# Reading the interface of a minibinder and an Hfq-related protein

The target is an Hfq-related domain-containing protein from Chloroflexota, possibly just one domain of it.

Target sequence: MSLADHLRYLRALKGGPHIAEVAEAIGWEKVADITLAEKRYRPLEDEALMAKLADYYGRPLEGFVWHNGRSRKQLTTYIHQAIENETPVHLALRHGETLTGRPLWWDLAAVGLEIADGRAVIVLRHAVVDWGDE

Starting minibinder, 81 residues: DDSDYYFLIIIIDKKADLFKENSTVNIEATLIEIDDRGQVRITTQTYRVKVKNKKFIHRFRIGGKDVILRYEKGRFRVRVN

The predicted pose of the binder on its target:
């Protein structure tokens, strides 16, 4: 999953502190920077903010870098290329299930797949933690 | 509140019947939530929706989320509020 989606997940795990509380805890003046970090389509570019958030959530910075390399844009590229090439996609979901299917469409919120029995599946993109073969 | 974390999976019965006027589409929606204690909650609800004018709109509430599912012009769209 993207770093943006991972940050939303981690804030929920911490009991849902308000963004302003997070900003205060890390000494960050611009609260909106943290709001936007949770909404970014592309990788977060502010390395100082990334490091402070990793420390705040008690997570290795290396894990944040890994998630930042799996931006929402990169998921879009994977899905779009699979539509163009008429190849199936493999999506690992947050709750441990895997979806394999032919992508039909995507938008900024969701992906539509056709699975093997011909049924359509709609999954919200922030449920996707990883993608690709293996 | 944007402090909540959730994700939604919607399974829609066979695509072929979506173009038949008055046909019924079966929908299974699964909502996964993390509560303020970090516990995972899974809720599944099923619906039967009729196709009219080669489309349908289904509005439902699951786990405190309002969902609008649309089908039109061969495409599904979902909005969660």

The binder's first strand pairs with a target strand, joining binder L8, I10 and I12 to target L124, I122 and A120 through backbone hydrogen bonds. Nearby, binder Y5 rests against target R8 and Y9, binder F7 against target R94, H95 and A127, and binder F76 against target W105 and I122.

All structures and outcomes here are computed predictions, with no affinity measurements behind them. Each mutant is compared with the parent sequence, the best design so far.

## The paired strand and its surrounding loops

How would I to V at position 12 and G to N at position 38 change the interaction with the target?

Prediction: They likely wouldn't change it. Binder V12 keeps the backbone bond to target A120 but, one carbon smaller, loses the packing on target I122, which binder I10 picks up. Binder position 38 merely shifts from grazing target L13 to grazing Y9. The parent sequence stays.

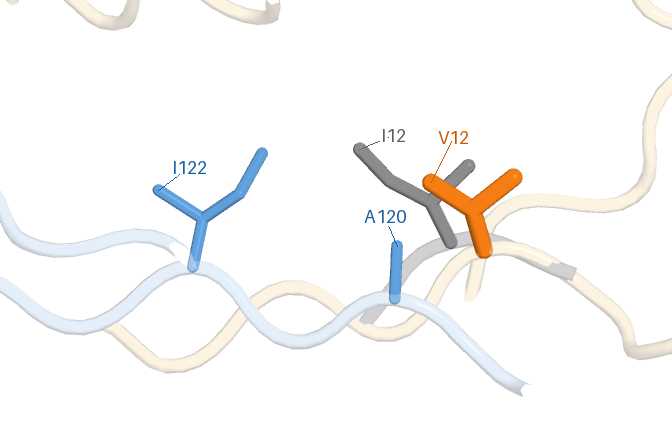
I to V at position 12 near target A120 and I122, with the old side chain gray, the new one orange and target residues blue. Throughout, dashed lines are the polar contacts of just the one model drawn; the description keeps to bonds found in a majority of the models.

Good or bad for binding: D to P at position 4?

Prediction: Good. Neither residue holds a steady target contact in this comparison, and binder S3 loses its packing on target G16, so contacts don't explain the gain. Proline restricts the backbone and may help shape this loop. The mutant becomes the parent sequence.

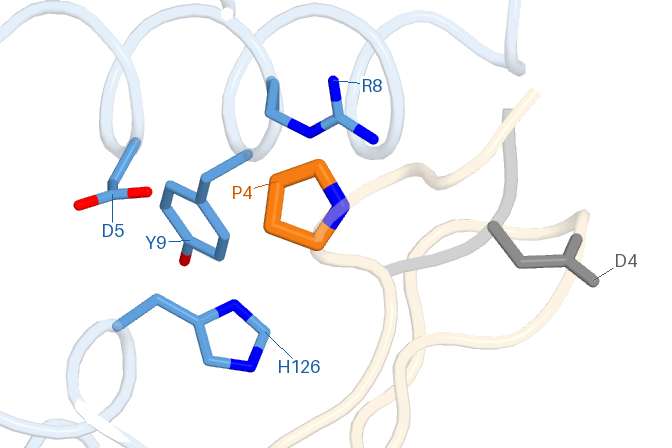
D to P at position 4, with the old binder laid onto the new pose and target D5, R8, Y9 and H126 drawn.

D to Q at position 17, F to K at position 19 and V to I at position 40: good idea or bad idea for binding?

Prediction: Good idea; computed affinity rises. Binder positions 17 and 19 lie in the helix and 40 in the third strand, and none consistently touches the target before or after. The benefit may lie within the binder's own fold. All three mutations carry forward.

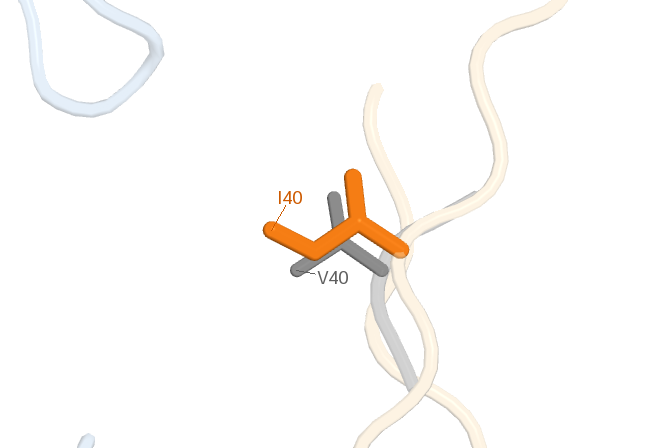
V to I at position 40, with no target residue close enough to be drawn.

How would you rate Y to P at position 6 with I to V at position 12: helps, hurts, or neutral?

Prediction: Helps. Binder P6 and V12 preserve the backbone bonds to target H126 and A120, respectively. Binder Y5 gains hydrogen bonds to target R8 and R94, and binder I34 settles against target H95. Since V12 appeared earlier in a neutral mutant, a loop stiffened by proline is a plausible, though unisolated, cause. Both mutations are kept.

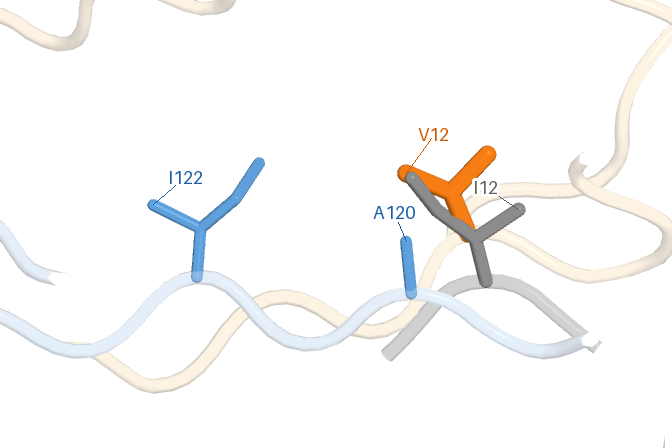
I to V at position 12, beside target A120 and I122.

Can you tell whether K to N at position 14 with R to K at position 77 improves or worsens binding?

Prediction: Worsens it greatly. Binder loop position 14 gives up a faint contact with target G118, while K77, in the binder's sixth strand, brushes target D107. Farther off, binder Y5 loses its hydrogen bond to target R8, and binder P6 and F7 lose their hold on target H126. The small local changes don't explain these distant losses. Neither mutation is kept.

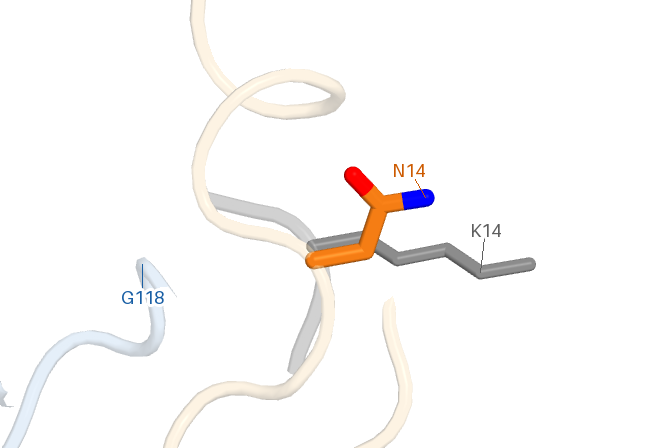
K to N at position 14, with target G118.

Does P to G at position 4, together with P to K at position 6, compromise binding?

Prediction: Yes, binding is compromised. In the current parent sequence, binder P4 nestles against target Y9, A12 and L13; glycine trades that for a backbone bond to A12. Binder K6 loses the backbone bond to target H126, and binder Y5 shifts its hydrogen bonding from target R8 and R94 to H126. Lost packing and a looser loop may outweigh the new bonds. Both prolines stay.

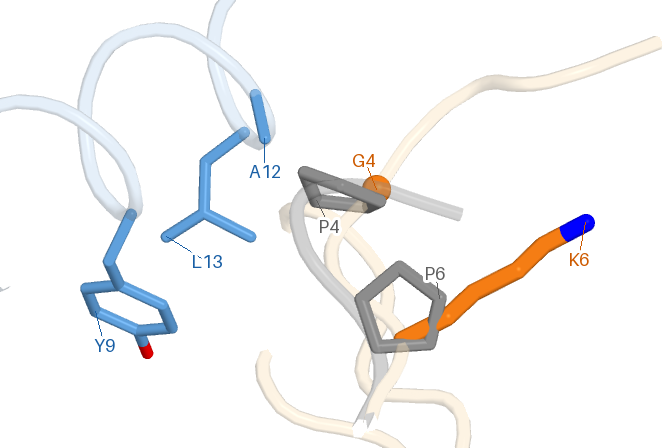
P to G at position 4 and P to K at position 6, with target Y9, A12 and L13.

## Side chains across the binder's sheet

What would F to M at position 7, D to A at position 13, K to G at position 14 and F to L at position 76 do to the interaction?

Prediction: They would weaken it sharply. Binder M7 loses target H95, and binder L76 retains target I122 but loses W105. In the binder's loop, A13 leans on target R119, while G14 leaves target G118. Flat phenylalanine rings may suit the target's histidine and tryptophan better than aliphatic chains do, though the four effects cannot be separated. The mutant is dropped.

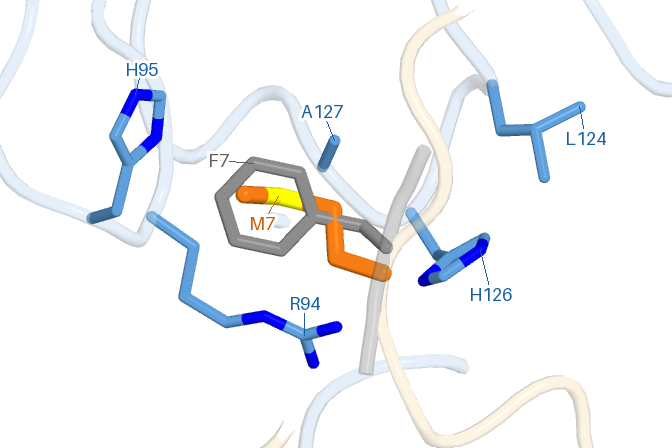
F to M at position 7, among target R94, H95, L124, H126 and A127.

Good or bad for binding: F to L at position 7, I to A at position 10, D to A at position 35 and L to A at position 69?

Prediction: Very bad. Binder L7, like methionine, misses target H95. Binder A10 keeps its backbone bond to target I122 but no longer packs there, and binder positions 35 and 69 lose glancing contacts with target Y9 and I122. Hydrogen bonds from binder Y5 and P6 also disappear. Strand pairing probably needs enough nonpolar bulk around it. The parent sequence stands.

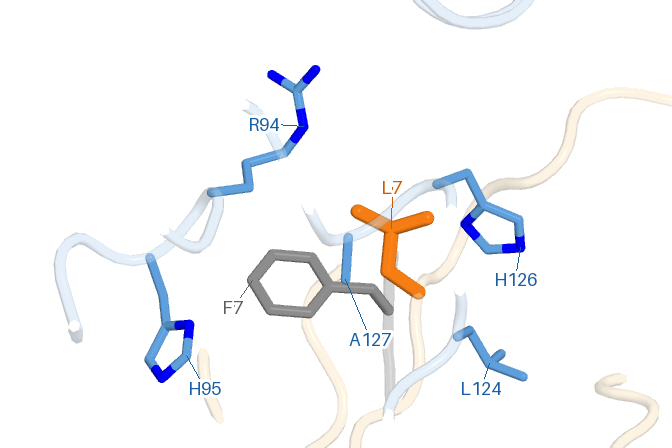
F to L at position 7, among target R94, H95, L124, H126 and A127.

I to V at position 32, D to N at position 35 and K to R at position 52: good idea or bad idea?

Prediction: Neither, really; modelled binding holds steady. In the binder's second strand, V32 still reaches target H95, suggesting that a smaller branched side chain suffices. Binder N35 only skims target Y9 and L13, and binder position 52 remains off the interface. None is adopted.

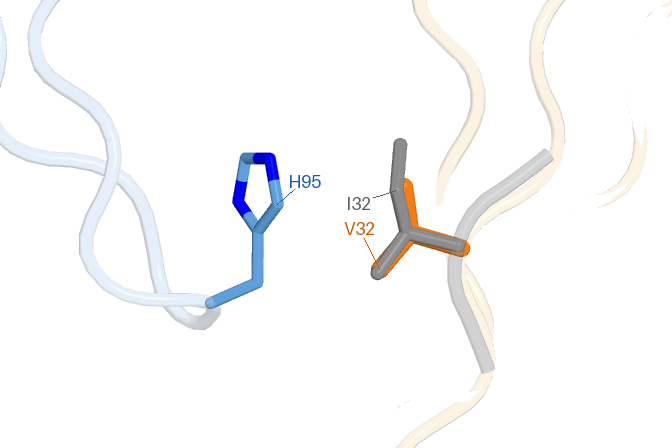
I to V at position 32, next to target H95.

How would you rate Y to L at position 5, L to F at position 8, I to W at position 10 and V to F at position 12: helps, hurts, or neutral?

Prediction: Hurts badly. Binder positions 8, 10 and 12 all lose their backbone bonds to the target strand, perhaps because the bulky rings together hold the strands apart. Binder L5 packs only on target A12, where tyrosine engaged target D5, R8, Y9, R94 and H126. The mutant is discarded.

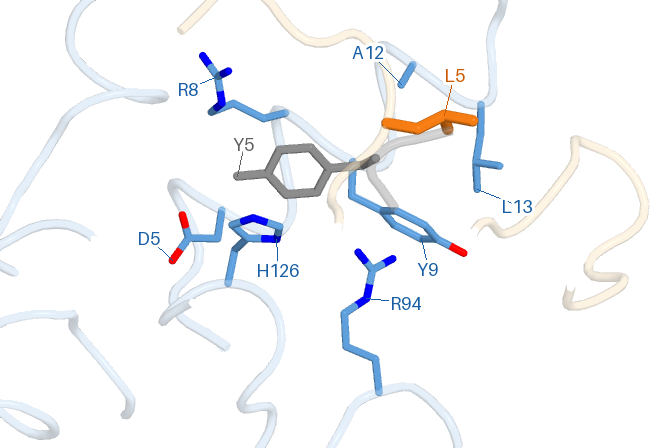
Y to L at position 5, with target D5, R8, Y9, A12, L13, R94 and H126.

## The helix and flanking strands

Do K to P at position 15, D to S at position 36, R to K at position 77 and V to L at position 80 improve or worsen binding?

Prediction: They improve it. In the binder's helix, P15 lies against target R119 and A120, giving up lysine's contacts with target L104, E114 and G118. Binder K77 forms a salt bridge with the oppositely charged target D107, and the longer binder L80 packs against target L124, which valine only grazed. Binder S36, like aspartate, just brushes target L13.

K77 also appeared in a much poorer mutant, so its value may depend on context. All four mutations enter the parent sequence and share the credit.

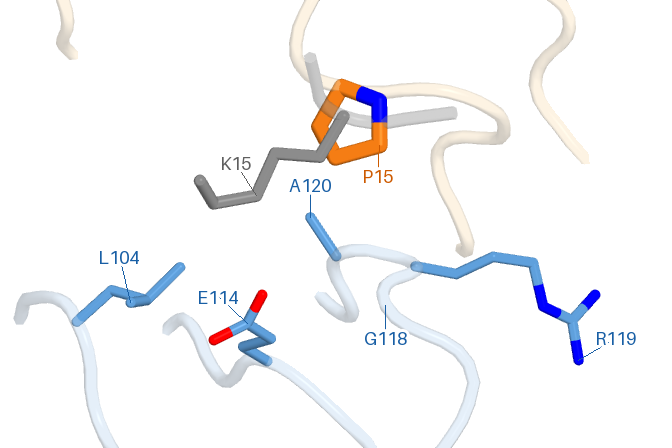
K to P at position 15, with target L104, E114, G118, R119 and A120.

Is binding compromised by I to V at position 32, D to N at position 35 and G to A at position 63?

Prediction: No, binding is about the same. Binder V32 again meets target H95, binder N35 keeps a light touch on target Y9, and binder loop position 63 has no lasting contact either way. The parent sequence is unchanged.

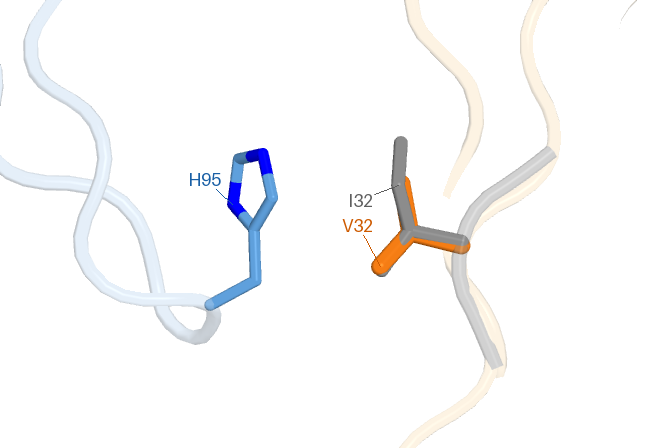
I to V at position 32, shown with target H95.

## The aromatic contacts and the periphery

How would Y to F at position 5 and L to I at position 69 change the interaction?

Prediction: They would weaken it. Binder F5 preserves the ring's packing but lacks tyrosine's hydroxyl, and the hydrogen bond to target D5 disappears. That is a likely cause, although binder position 69 also loses its slight contact with target I122. Neither mutation carries forward.

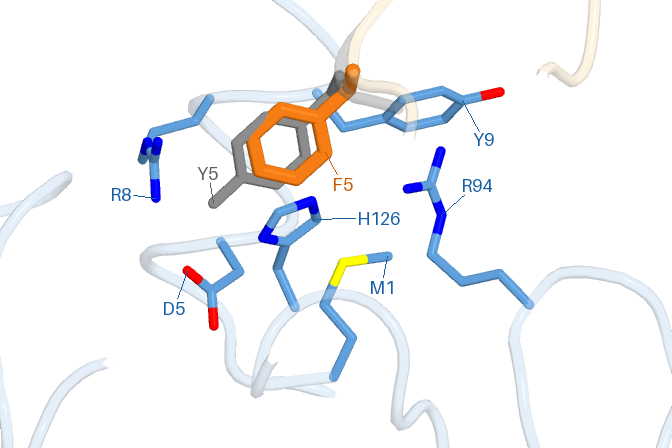
Y to F at position 5, with target M1, D5, R8, Y9, R94 and H126.

Good or bad for binding: Q to E at position 39 and K to R at position 52?

Prediction: Neither good nor bad. Both sit in the binder's third strand without a regular target partner, which may be why the added negative charge matters little. The parent sequence stays.

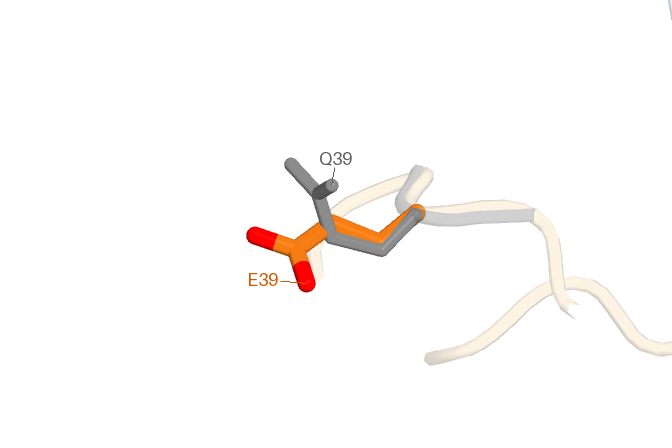
Q to E at position 39, with no target residue near enough to show.

A to E at position 16 with I to V at position 32: good idea or bad idea?

Prediction: Neither; expected binding holds steady. Position 16 in the binder's helix stays out of the interface, and binder V32 maintains the packing on target H95. The mutations are left behind.

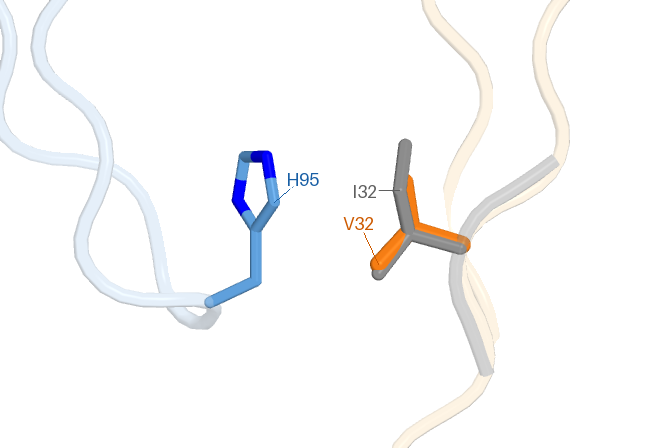
I to V at position 32, beside target H95.

How would you rate Y to M at position 5, F to H at position 7, I to W at position 10 and S to M at position 36: helps, hurts, or neutral?

Prediction: Hurts severely. Binder M5 loses target D5 and R8, and binder H7 gains a hydrogen bond to target R94 but loses H95. Binder M36 adds packing on target L13. Binder W10 keeps its backbone bond this time and reaches target L124, but binder L8 loses both its bond and its packing there, suggesting that tryptophan crowds it out. The salt bridge from binder K77 to target D107 also breaks. The mutant is set aside.

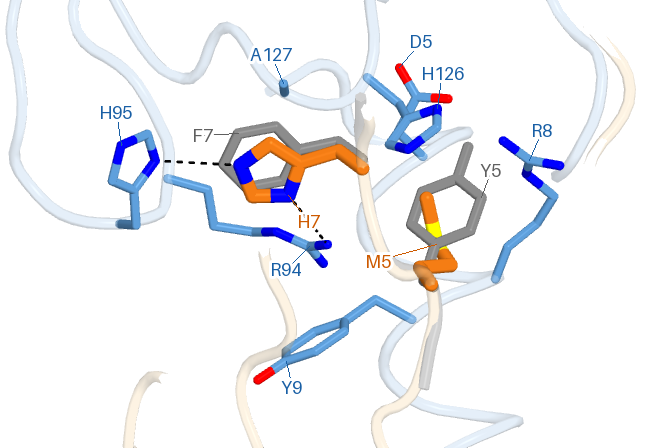
Y to M at position 5 and F to H at position 7, with target D5, R8, Y9, R94, H95, H126 and A127.

Can you tell whether E to P at position 21 improves or worsens binding?

Prediction: Neither; it looks neutral. This binder loop position makes no steady contact with either residue in place, so stiffening it seems to offer the interface little. The parent sequence keeps glutamate.

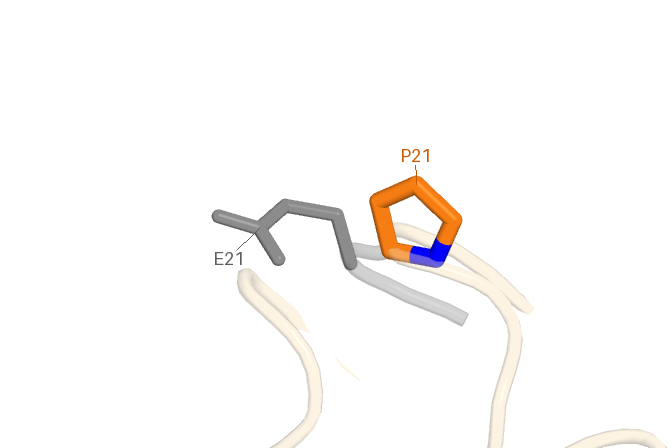
E to P at position 21, with no target residue close enough to appear.

Does A to E at position 16, on its own, compromise binding?

Prediction: No, binding is essentially unchanged. Neither alanine nor glutamate engages the target from this helix position, in keeping with the earlier paired mutant. The parent sequence stays.

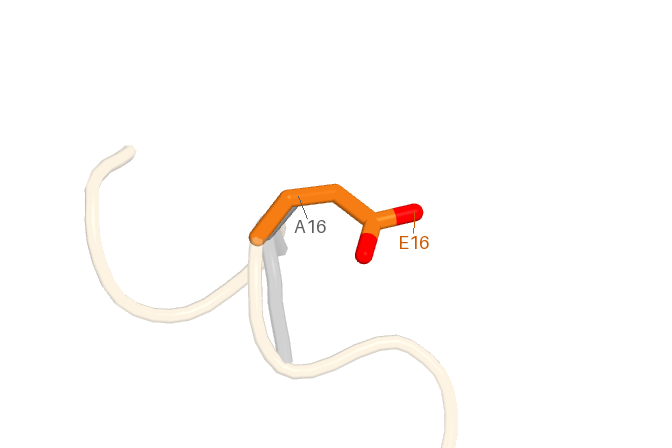
A to E at position 16, with no target residue near enough to be drawn.

## The whole interface

The best design overall differs from the start at binder P4, P6, V12, P15, Q17, K19, S36, I40, K77 and L80, and is predicted to bind far better.

Final sequence: DDSPYPFLIIIVDKPAQLKKENSTVNIEATLIEIDSRGQIRITTQTYRVKVKNKKFIHRFRIGGKDVILRYEKGRFKVRLN

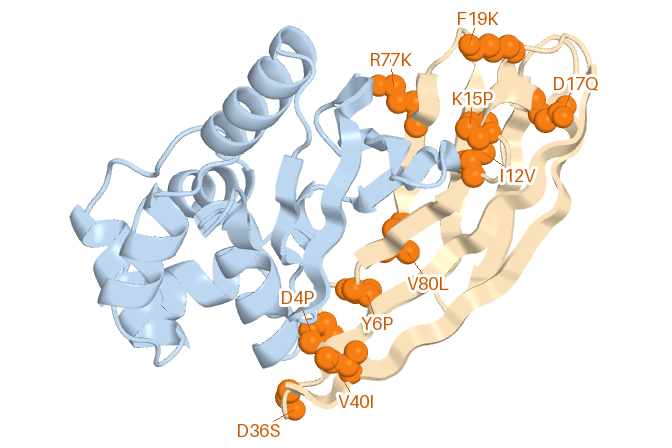
The final complex, with the target pale blue, the binder pale orange and side chains that differ from the start as orange spheres.

The predictions favor a binder strand that pairs with target L124, I122 and A120, carrying medium-sized aliphatic side chains at binder positions 8, 10 and 12. Just ahead of these, they favor phenylalanine at 7, spanning target R94, H95, H126 and A127, and tyrosine at 5, offering a ring to the target helix and a hydroxyl to target D5. Prolines at binder positions 4 and 6 appear to support that arrangement.

Around this core, the favored design sets binder F76 against target W105 and I122, binder V78 and L80 against target L124, binder P15 against target R119 and A120, and binder K77 opposite target D107. Binder isoleucines 32, 34 and 40 gather at target H95, with valine tolerated at 32.

Though the evidence comes from combined mutations, the predictions argue against crowding binder positions 8, 10 and 12 with aromatic rings, trimming position 10 to alanine, removing the prolines at 4 and 6, or replacing binder Y5, F7 or F76.